Refining a minibinder against a PD-(D/E)XK endonuclease-like protein

The target is a PD-(D/E)XK endonuclease-like domain-containing protein from Hyphomicrobiales.

Target sequence: MKAPRITKSVFENEAALCSAFIAALPEGWTAYPETAGFDILLVRGADGAQIGVEAKMTLNAKVLLQAVEGIYGGGGEHRDGPDFRAVLVPFGTAGVEMKGIARYVGATVIECRAADEGDKETERQVAKYGEYYRRHATRDYKPFTPELPKPDDYCDWREAWIDFCPLQRCPVPDYVPDVAAGASGPSQLSAWKIKAIKICVILEKRGWVAGVDFVHIGIDRKRWLDMWWLQPRQGMRGHYVAGRSPLDLRRQHPVNFAQIEADYEKWKPADPAPAVQEALI

Starting minibinder: MSEEEERERRERTLAHELAILMLKIYVEFQEEAENDPDSPPDPSTMSAEELLQYIQADIAAFEEEGYSEEKLRRFARGFRRRPRRWRRRRR

Co-folded model of the target and the binder:
């Protein structure tokens, strides 16, 4: 009986696949996990070009549709979205027919290897062809294929990447979300959460928040009181302190919370002249 | 962008639109088959190979007849009617 060949060095789940892919990204690309409705939104720093990536353990019709959905506005004028669409799968798990369909719908199939797969492939080839192969194999290793599109590449129909030329690109959050891409039940970093974290930072630094702070940040106060996240401050009309069910965004987004807190001097409310700050915002 | 480049881009867009509509119809059929309480899974459900062949044929016909939005809708409508009825009757 041969030893089992199924060592679990290949990806266990979509989150592991996404993690390996993100770790292998070339310089000049930023990955935004769980952003704009994609498992990963990639943004090219040079010109802001975007790739919407859907991750799956096998290439199927549903994930292909998810990747390309929304390109055509139907009766609407909005063809908003990323410049490129992709499906991310483990290397060797995509069937030839599904890759053919992907080409027709304009989705790029990214096949990603485990971090140690290049070393293992090299050892297999050396065992078969001899030690001479080792020198050439390391130069040919690619953590994923195809290469991401470059700003001066001719990306067209017959190449690996199809530019959909969107009317508007996806909105990109001010902070890279501190969540794992492809994880079951991920907590997204929304524009509302960023604003809510700012309110929480004011509360921690000052000990209270006021209605003018909500206007300055641009977030509605009513829910905070209705949900008991805040309560009126005793003896100080119009001031609020932590309620009996305080909102714990530091636990949900610890890295993003710290980033927003570190930027406090850039976004903090003006000392009690809130009308000036609101008019400027 | 030259006038020739813009025309070629529009034609590629229409071809992609047709392929995406066909993929959407295919996924709808699969979901209907999975959720139909009165129908067991259909063993003759269109395979990925069959879908690819339909896409290739319709794109080739679309290219031959000339790209237009009217023709795109006609090809997609024909695809929607044929696979659904054929698969149900083969059960």
């Amino acid at each position: 009986m041969k030893a089992p060949r199924i060592t679990k060095s290949v990806f266990e789940n979509e989150a592991a696949l996404c993690s390996a892919f993100i770790a292998a990204l070339p310089e000049g690309w930023t990955a935004y996990p769980e952003t704009a409705g994609f498992d990963i939104l990639l943004v090219r720093g040079a010109d802001g070009a975007q790739i919407g990536v859907e991750a799956k353990m096998t290439l199927n019709a549903k994930v292909l549709l998810q990747a390309v959905e929304g390109i055509y506005g139907g009766g609407g004028e909005h063809r908003d979205g990323p410049d490129f669409r992709a499906v991310l799968v483990p290397f060797g798990t995509a069937g030839v027919e599904m890759k053919g369909i992907a080409r027709y719908v304009g989705a790029t199939v990214i096949e990603c290897r485990a971090a140690d797969e290049g070393d293992k492939e090299t050892e297999r080839q050396v065992a078969k062809y001899g030690e001479y192969y080792r020198r050439h194999a390391t130069r040919d290793y690619k953590p994923f294929t195809p290469e991401l599109p470059k700003p001066d590449d001719y990306c067209d129909w017959r190449e690996a990447w199809i530019d959909f030329c969107p009317l508007q690109r996806c909105p990109v959050p001010d902070y890279v979300p501190d969540v794992a891409a492809g994880a079951s039940g991920p907590s997204q970093l929304s524009a509302w959460k960023i604003k809510a974290i700012k309110i929480c930072v004011i509360l921690e630094k000052r000990g209270w928040v006021a209605g003018v702070d909500f206007v300055h940040i641009g977030i509605d106060r009513k829910r905070w009181l209705d949900m008991w996240w805040l309560q009126p401050r005793q003896g100080m009309r119009g001031h609020y302190v932590a309620g009996r069910s305080p909102l714990d965004l530091r636990r949900q987004h610890p890295v993003n919370f710290a980033q927003i807190e570190a930027d406090y001097e850039k976004w903090k409310p003006a000392d009690p002249a809130p009308a000036v700050q609101e008019a400027l915002i | 962008m030259s006038e020739e480049e813009e025309r070629e881009r529009r034609e590629r867009t229409l071809a992609h639109e047709l392929a995406i509509l066909m993929l959407k119809i295919y996924v709808e059929f699969q979901e209907e088959a999975e959720n139909d309480p009165d129908s067991p899974p259909d063993p003759s459900t269109m395979s990925a190979e069959e879908l690819l062949q339909y896409i290739q044929a319709d794109i080739a016909a679309f290219e031959e007849e000339g790209y237009s939005e009217e023709k795109l809708r006609r090809f997609a409508r024909g695809f929607r009617r044929r696979p659904r009825r054929w698969r149900r009757r083969r059960r």

Every structure and every verdict on binding here comes from computation rather than experiment.

In trial 1, would the binder bind better or worse after A48L?

Prediction: Far worse, so the starting sequence remains the working design. A48, in the binder's second helix, only grazes the target's E97, M98 and I101. With leucine there, no reliable bound arrangement emerges. The larger side chain may be a poor fit for this spot, but there are no new contacts to confirm it.

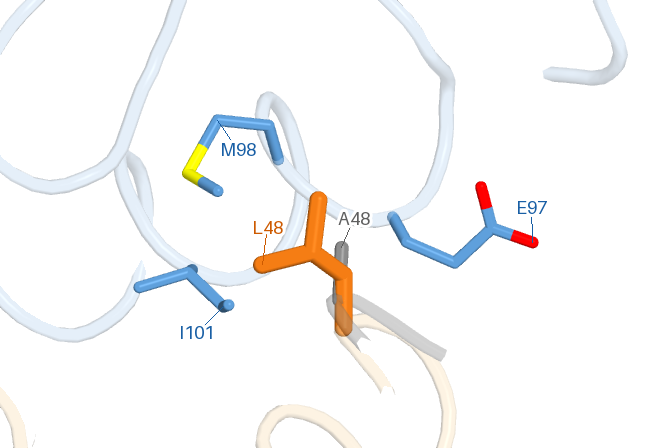
A48L is shown with target E97, M98 and I101, the old side chain in gray, the new one in orange and the target's residues in blue. Throughout, dashed lines are the polar contacts of just the one model drawn; only those that persist from model to model count as bonds in the text.

What is the expected outcome of trial 2, which combines E11A, R12K and A19N?

Prediction: Binding is likely impaired, and the replacements are dropped. All three lie in the binder's first helix. Position 11 has no lasting contact either way, while lysine at 12 loses the arginine's packing against target W157. A19 rests against target Y104 and V105; asparagine keeps Y104 and hydrogen-bonds to its backbone, but gives up V105. The lost packing may outweigh both that bond and a new salt bridge from binder E31 to target K62, though no single replacement can be blamed.

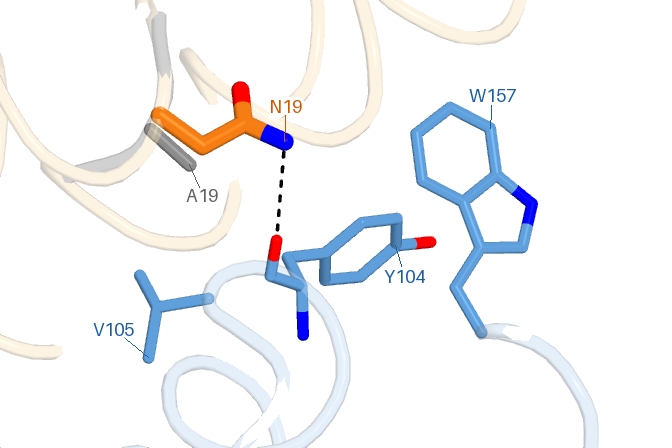
A19N is shown with target Y104, V105 and W157.

Would you expect E11Q, in trial 3, to loosen the binder's hold on the target?

Prediction: No, the modelled hold is about the same, and E11 stays. Neither glutamate nor glutamine engages the target steadily here, which probably explains why removing the charge matters so little.

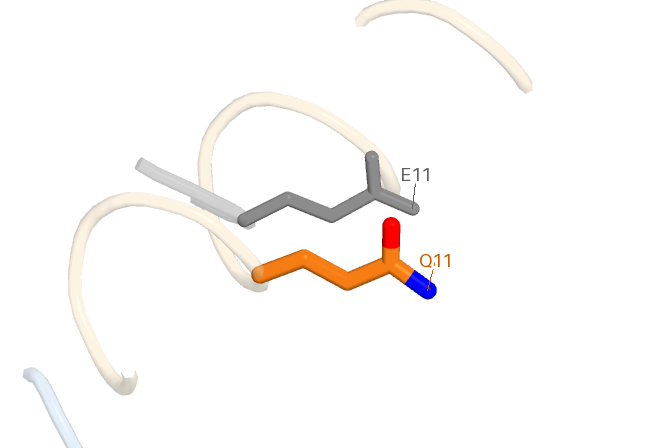
E11Q is shown with no target residue near enough to draw.

Would binding be better or worse after E17Q and A48Y in trial 4?

Prediction: Worse, apparently, and neither is kept. Glutamine at 17, in the first helix, lies against target Y72 as glutamate does. Tyrosine at 48 finds no stable contact, and binder A19 and I20 both lose target V105. That loss of hydrophobic packing may cost more than is gained by separating the like charges of binder E49 and target E97. Tyrosine is bigger than leucine, yet this variant suffers less than A48L, so size alone does not explain position 48.

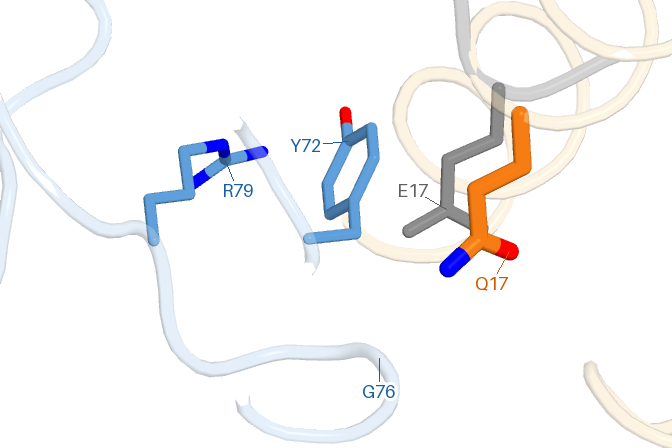
E17Q is shown with target Y72, G76 and R79.

How should L51Y, in trial 5, compare with the working design?

Prediction: Binding is likely to be severely impaired, so L51 stays. This second-helix leucine meets target I101, one hydrophobic side chain against another. The tyrosine variant cannot be placed on the target with confidence. Either its ring or its polar hydroxyl could be responsible, and this trial alone cannot separate them.

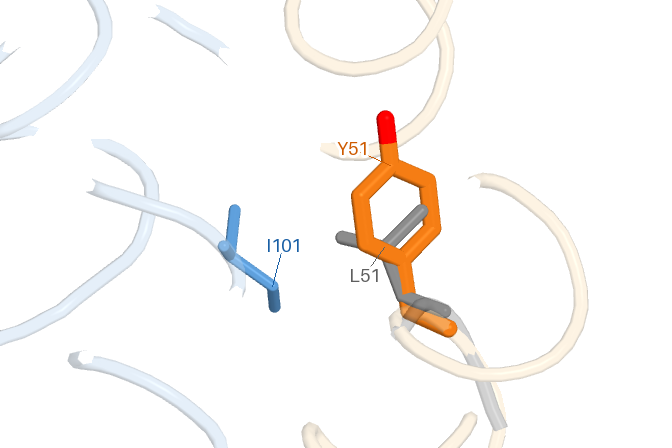
L51Y is shown beside target I101.

Would you expect Q30M to weaken the hold in trial 6?

Prediction: No, the hold should be essentially unchanged, and the replacement is not adopted. Q30, in the first helix, just brushes target A61, and methionine finds no regular partner. The salt bridge from binder E31 to target K62 appears again, with no evident benefit.

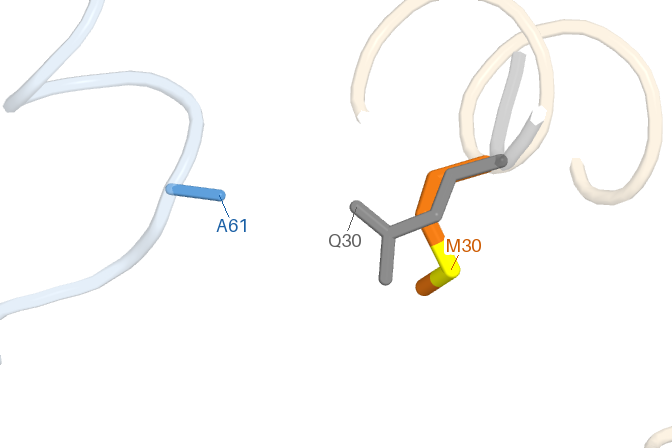
Q30M is shown beside target A61.

In trial 7, would the binder do better or worse with H16V, A19Y and V27Y?

Prediction: Far worse, and the working design stands. These replacements alter much of the first helix's binding face. H16 nestles against target Y72, W157 and I162 and hydrogen-bonds to the backbone of target Y104. Binder A19 meets target Y104 and V105, and binder V27 meets target A61 and L65. The variant has no dependable bound structure. Valine cannot make histidine's side-chain hydrogen bonds, and two tyrosines may crowd the interface, but their effects cannot be separated.

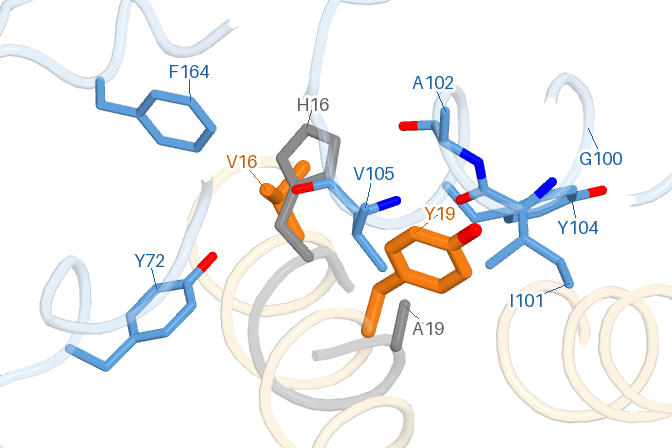
H16V and A19Y are overlaid on the earlier design's pose, with target Y72, I101, Y104, V105 and F164 among the residues drawn.

What outcome would you expect from L51F and R87M in trial 8?

Prediction: Binding is likely improved, and both enter the working design. Phenylalanine at 51 keeps the leucine's contact with target I101, while position 87, in the fourth helix, has no steady contact before or after. That makes L51F the likelier contributor, although it is not tested alone. Since a ring is evidently acceptable here, tyrosine's problem is plausibly its hydroxyl, which is costly to bury against a nonpolar surface.

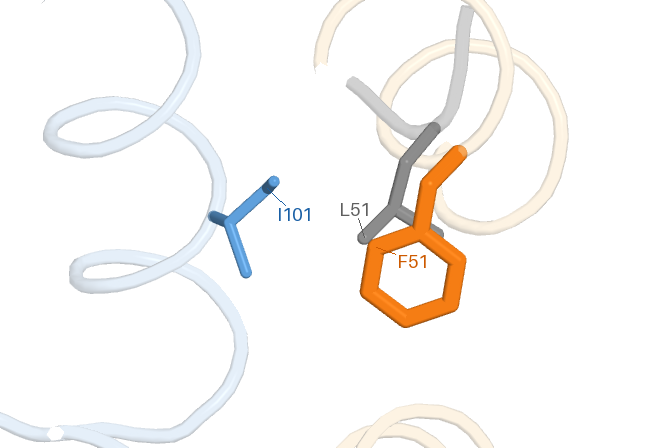
L51F is shown beside target I101.

Would R85A, in trial 9, loosen the binder's grip?

Prediction: No, the computed grip is much the same, and R85 is retained. Neither arginine nor alanine at this fourth-helix position makes lasting contact with the target, consistent with a neutral result.

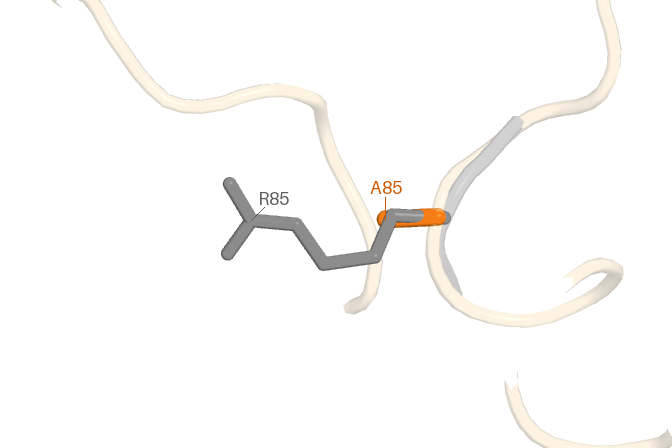
R85A is shown with no target residue within drawing range.

Would binding be better or worse after A19Y, L23I and A48S in trial 10?

Prediction: Much worse, so all three are discarded. L23, in the first helix, sits in a hydrophobic patch formed by target A61, L64, L65 and V105. Binder A19 adjoins target Y104 and V105, and binder A48 skims target E97, M98 and I101. No trustworthy placement emerges for the variant. Isoleucine branches closer to the backbone than leucine, and serine adds polarity, so either might disturb the fit. A19Y is also suspect, having now appeared in two large setbacks, though never by itself.

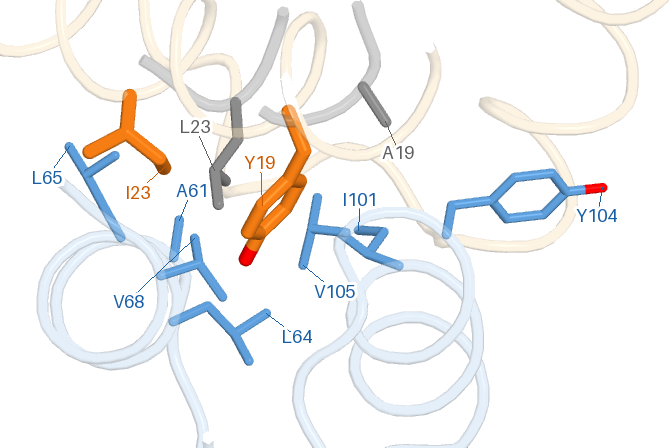
L23I and A19Y are overlaid on the earlier design's pose, with target A61, L64, L65, V68, I101, Y104 and V105.

How is L52G expected to fare in trial 11?

Prediction: Binding is likely to be greatly impaired, and L52 stays. From the second helix, this leucine covers target E97, G100, I101 and Y104. With glycine, the binder finds no convincing position on the target. Glycine removes the side chain and tends to destabilize helices, and both effects may contribute.

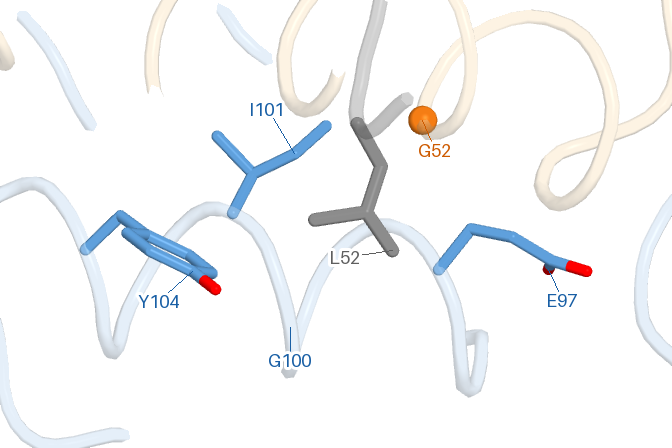
L52G is overlaid on the earlier design's pose, with target E97, G100, I101 and Y104.

Would you expect T13A to loosen the hold in trial 12?

Prediction: No, it tightens the modelled hold and joins the working design. T13, in the first helix, leans on Y72 in a target loop. Alanine keeps that contact and adds target G76, while binder A48 now settles against target M98. A smaller side chain may let the glycine-rich loop fit more closely, and alanine also favors a helix more than threonine does.

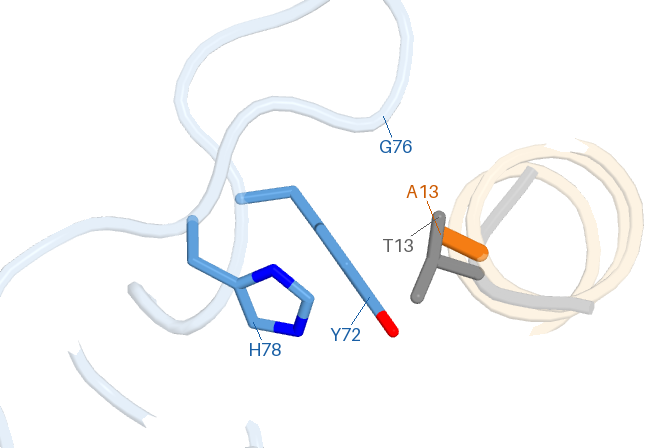
T13A is shown with target Y72, G76 and H78.

In trial 13, would the binder bind better or worse after Q56S and E69I?

Prediction: Neither, it should be similar, and the pair is not carried forward. Position 56, in the second helix, still touches target Y104, and position 69, in the third, still touches target G75. These contacts seem tolerant of quite different side chains. Binder A19 loses its packing with target Y104 and V105 at no apparent net cost.

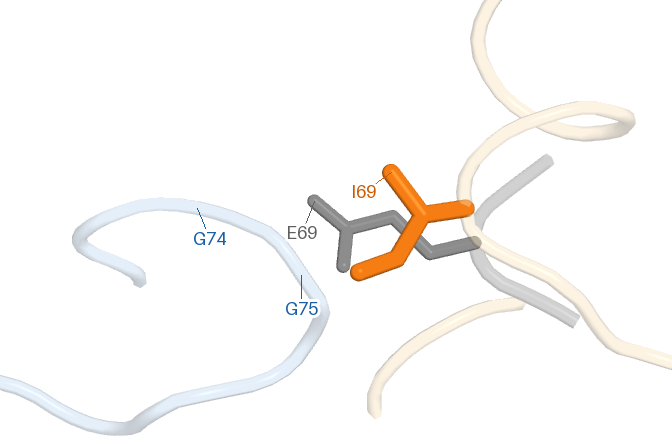
E69I is shown with target G74 and G75.

What is the expected result of R12W, A13G and E17Y in trial 14?

Prediction: Binding is likely to be far weaker, and none is kept. Tryptophan at 12 retains target W157 and adds I162, but glycine at 13 loses target G76 and hardly reaches Y72. In the working design, E17 lies against target Y72 and G74 and hydrogen-bonds to the backbone of G74, G75 and G76; tyrosine keeps only the Y72 contact. Binder L14 also loses target G76. A carboxylate suits exposed backbone amides, so a weakened attachment to this loop is a plausible cause, possibly compounded by glycine in the helix. The return of the salt bridge from binder E31 to target K62 does not compensate.

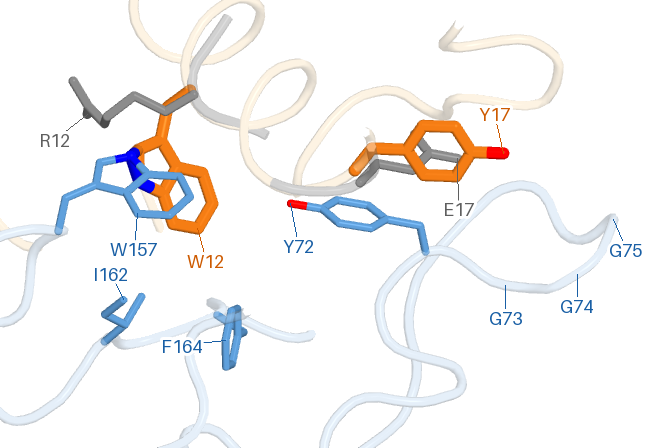
E17Y and R12W are shown with target Y72, G73, G74, G75, W157, I162 and F164.

Would you expect N35A, I55L and Y67A to loosen the hold in trial 15?

Prediction: No, together they tighten the computed hold, and all three are adopted. In the working design, I55 on the second helix contacts target Y104; leucine reaches both I101 and Y104. Binder positions 35, in the first helix, and 67, in a loop, have no steady contacts before or after. Leucine may fit the hydrophobic surface better, but the gain belongs to the group. It comes even though binder A19 loses target Y104 and V105.

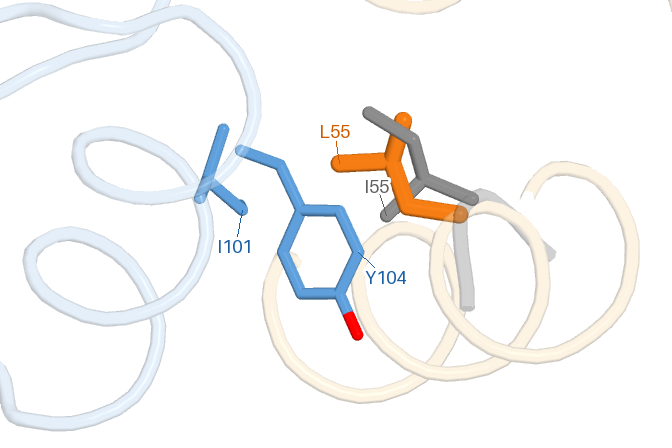
I55L is shown with target I101 and Y104.

This design is the best overall. It carries T13A, N35A, L51F, I55L, Y67A and R87M, has a confidently modelled interface, and is predicted to bind far better than the start.

Final sequence: MSEEEERERRERALAHELAILMLKIYVEFQEEAEADPDSPPDPSTMSAEEFLQYLQADIAAFEEEGASEEKLRRFARGFRRRPRRWMRRRR

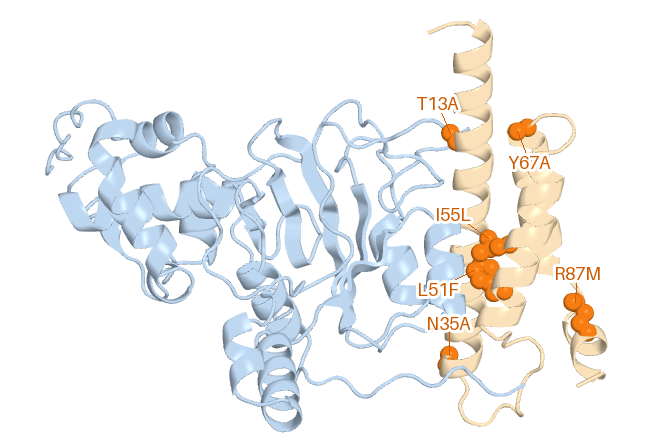
The whole final complex is shown with the target in pale blue, the binder in pale orange and the side chains that differ from the start as orange spheres.

The predictions favor a binder that covers the target's hydrophobic helical surface while holding its glycine-rich loop. On the binder's second helix, that means nonpolar F51, L52 and L55 over the patch around target I101 and Y104. On the first, aliphatic I20, L23 and V27 cover target A61, L64, L65, V68 and V105, though none is tested alone. Near the loop, the favored combination is a small alanine at binder position 13, a histidine at 16 that packs and hydrogen-bonds with target Y72, and a glutamate at 17 that bonds to the loop's backbone, with binder R12 resting on target W157.

The clearest things to avoid in the binder are leucine at 48, tyrosine at 51 and glycine at 52. Alanine remains the safest choice at 19 and 48, since every variant replacing either is predicted to bind worse, although most carry other replacements too. Isolated replacements that touch nothing on the target make little predicted difference, and no variant gaining the salt bridge to target K62 comes out ahead.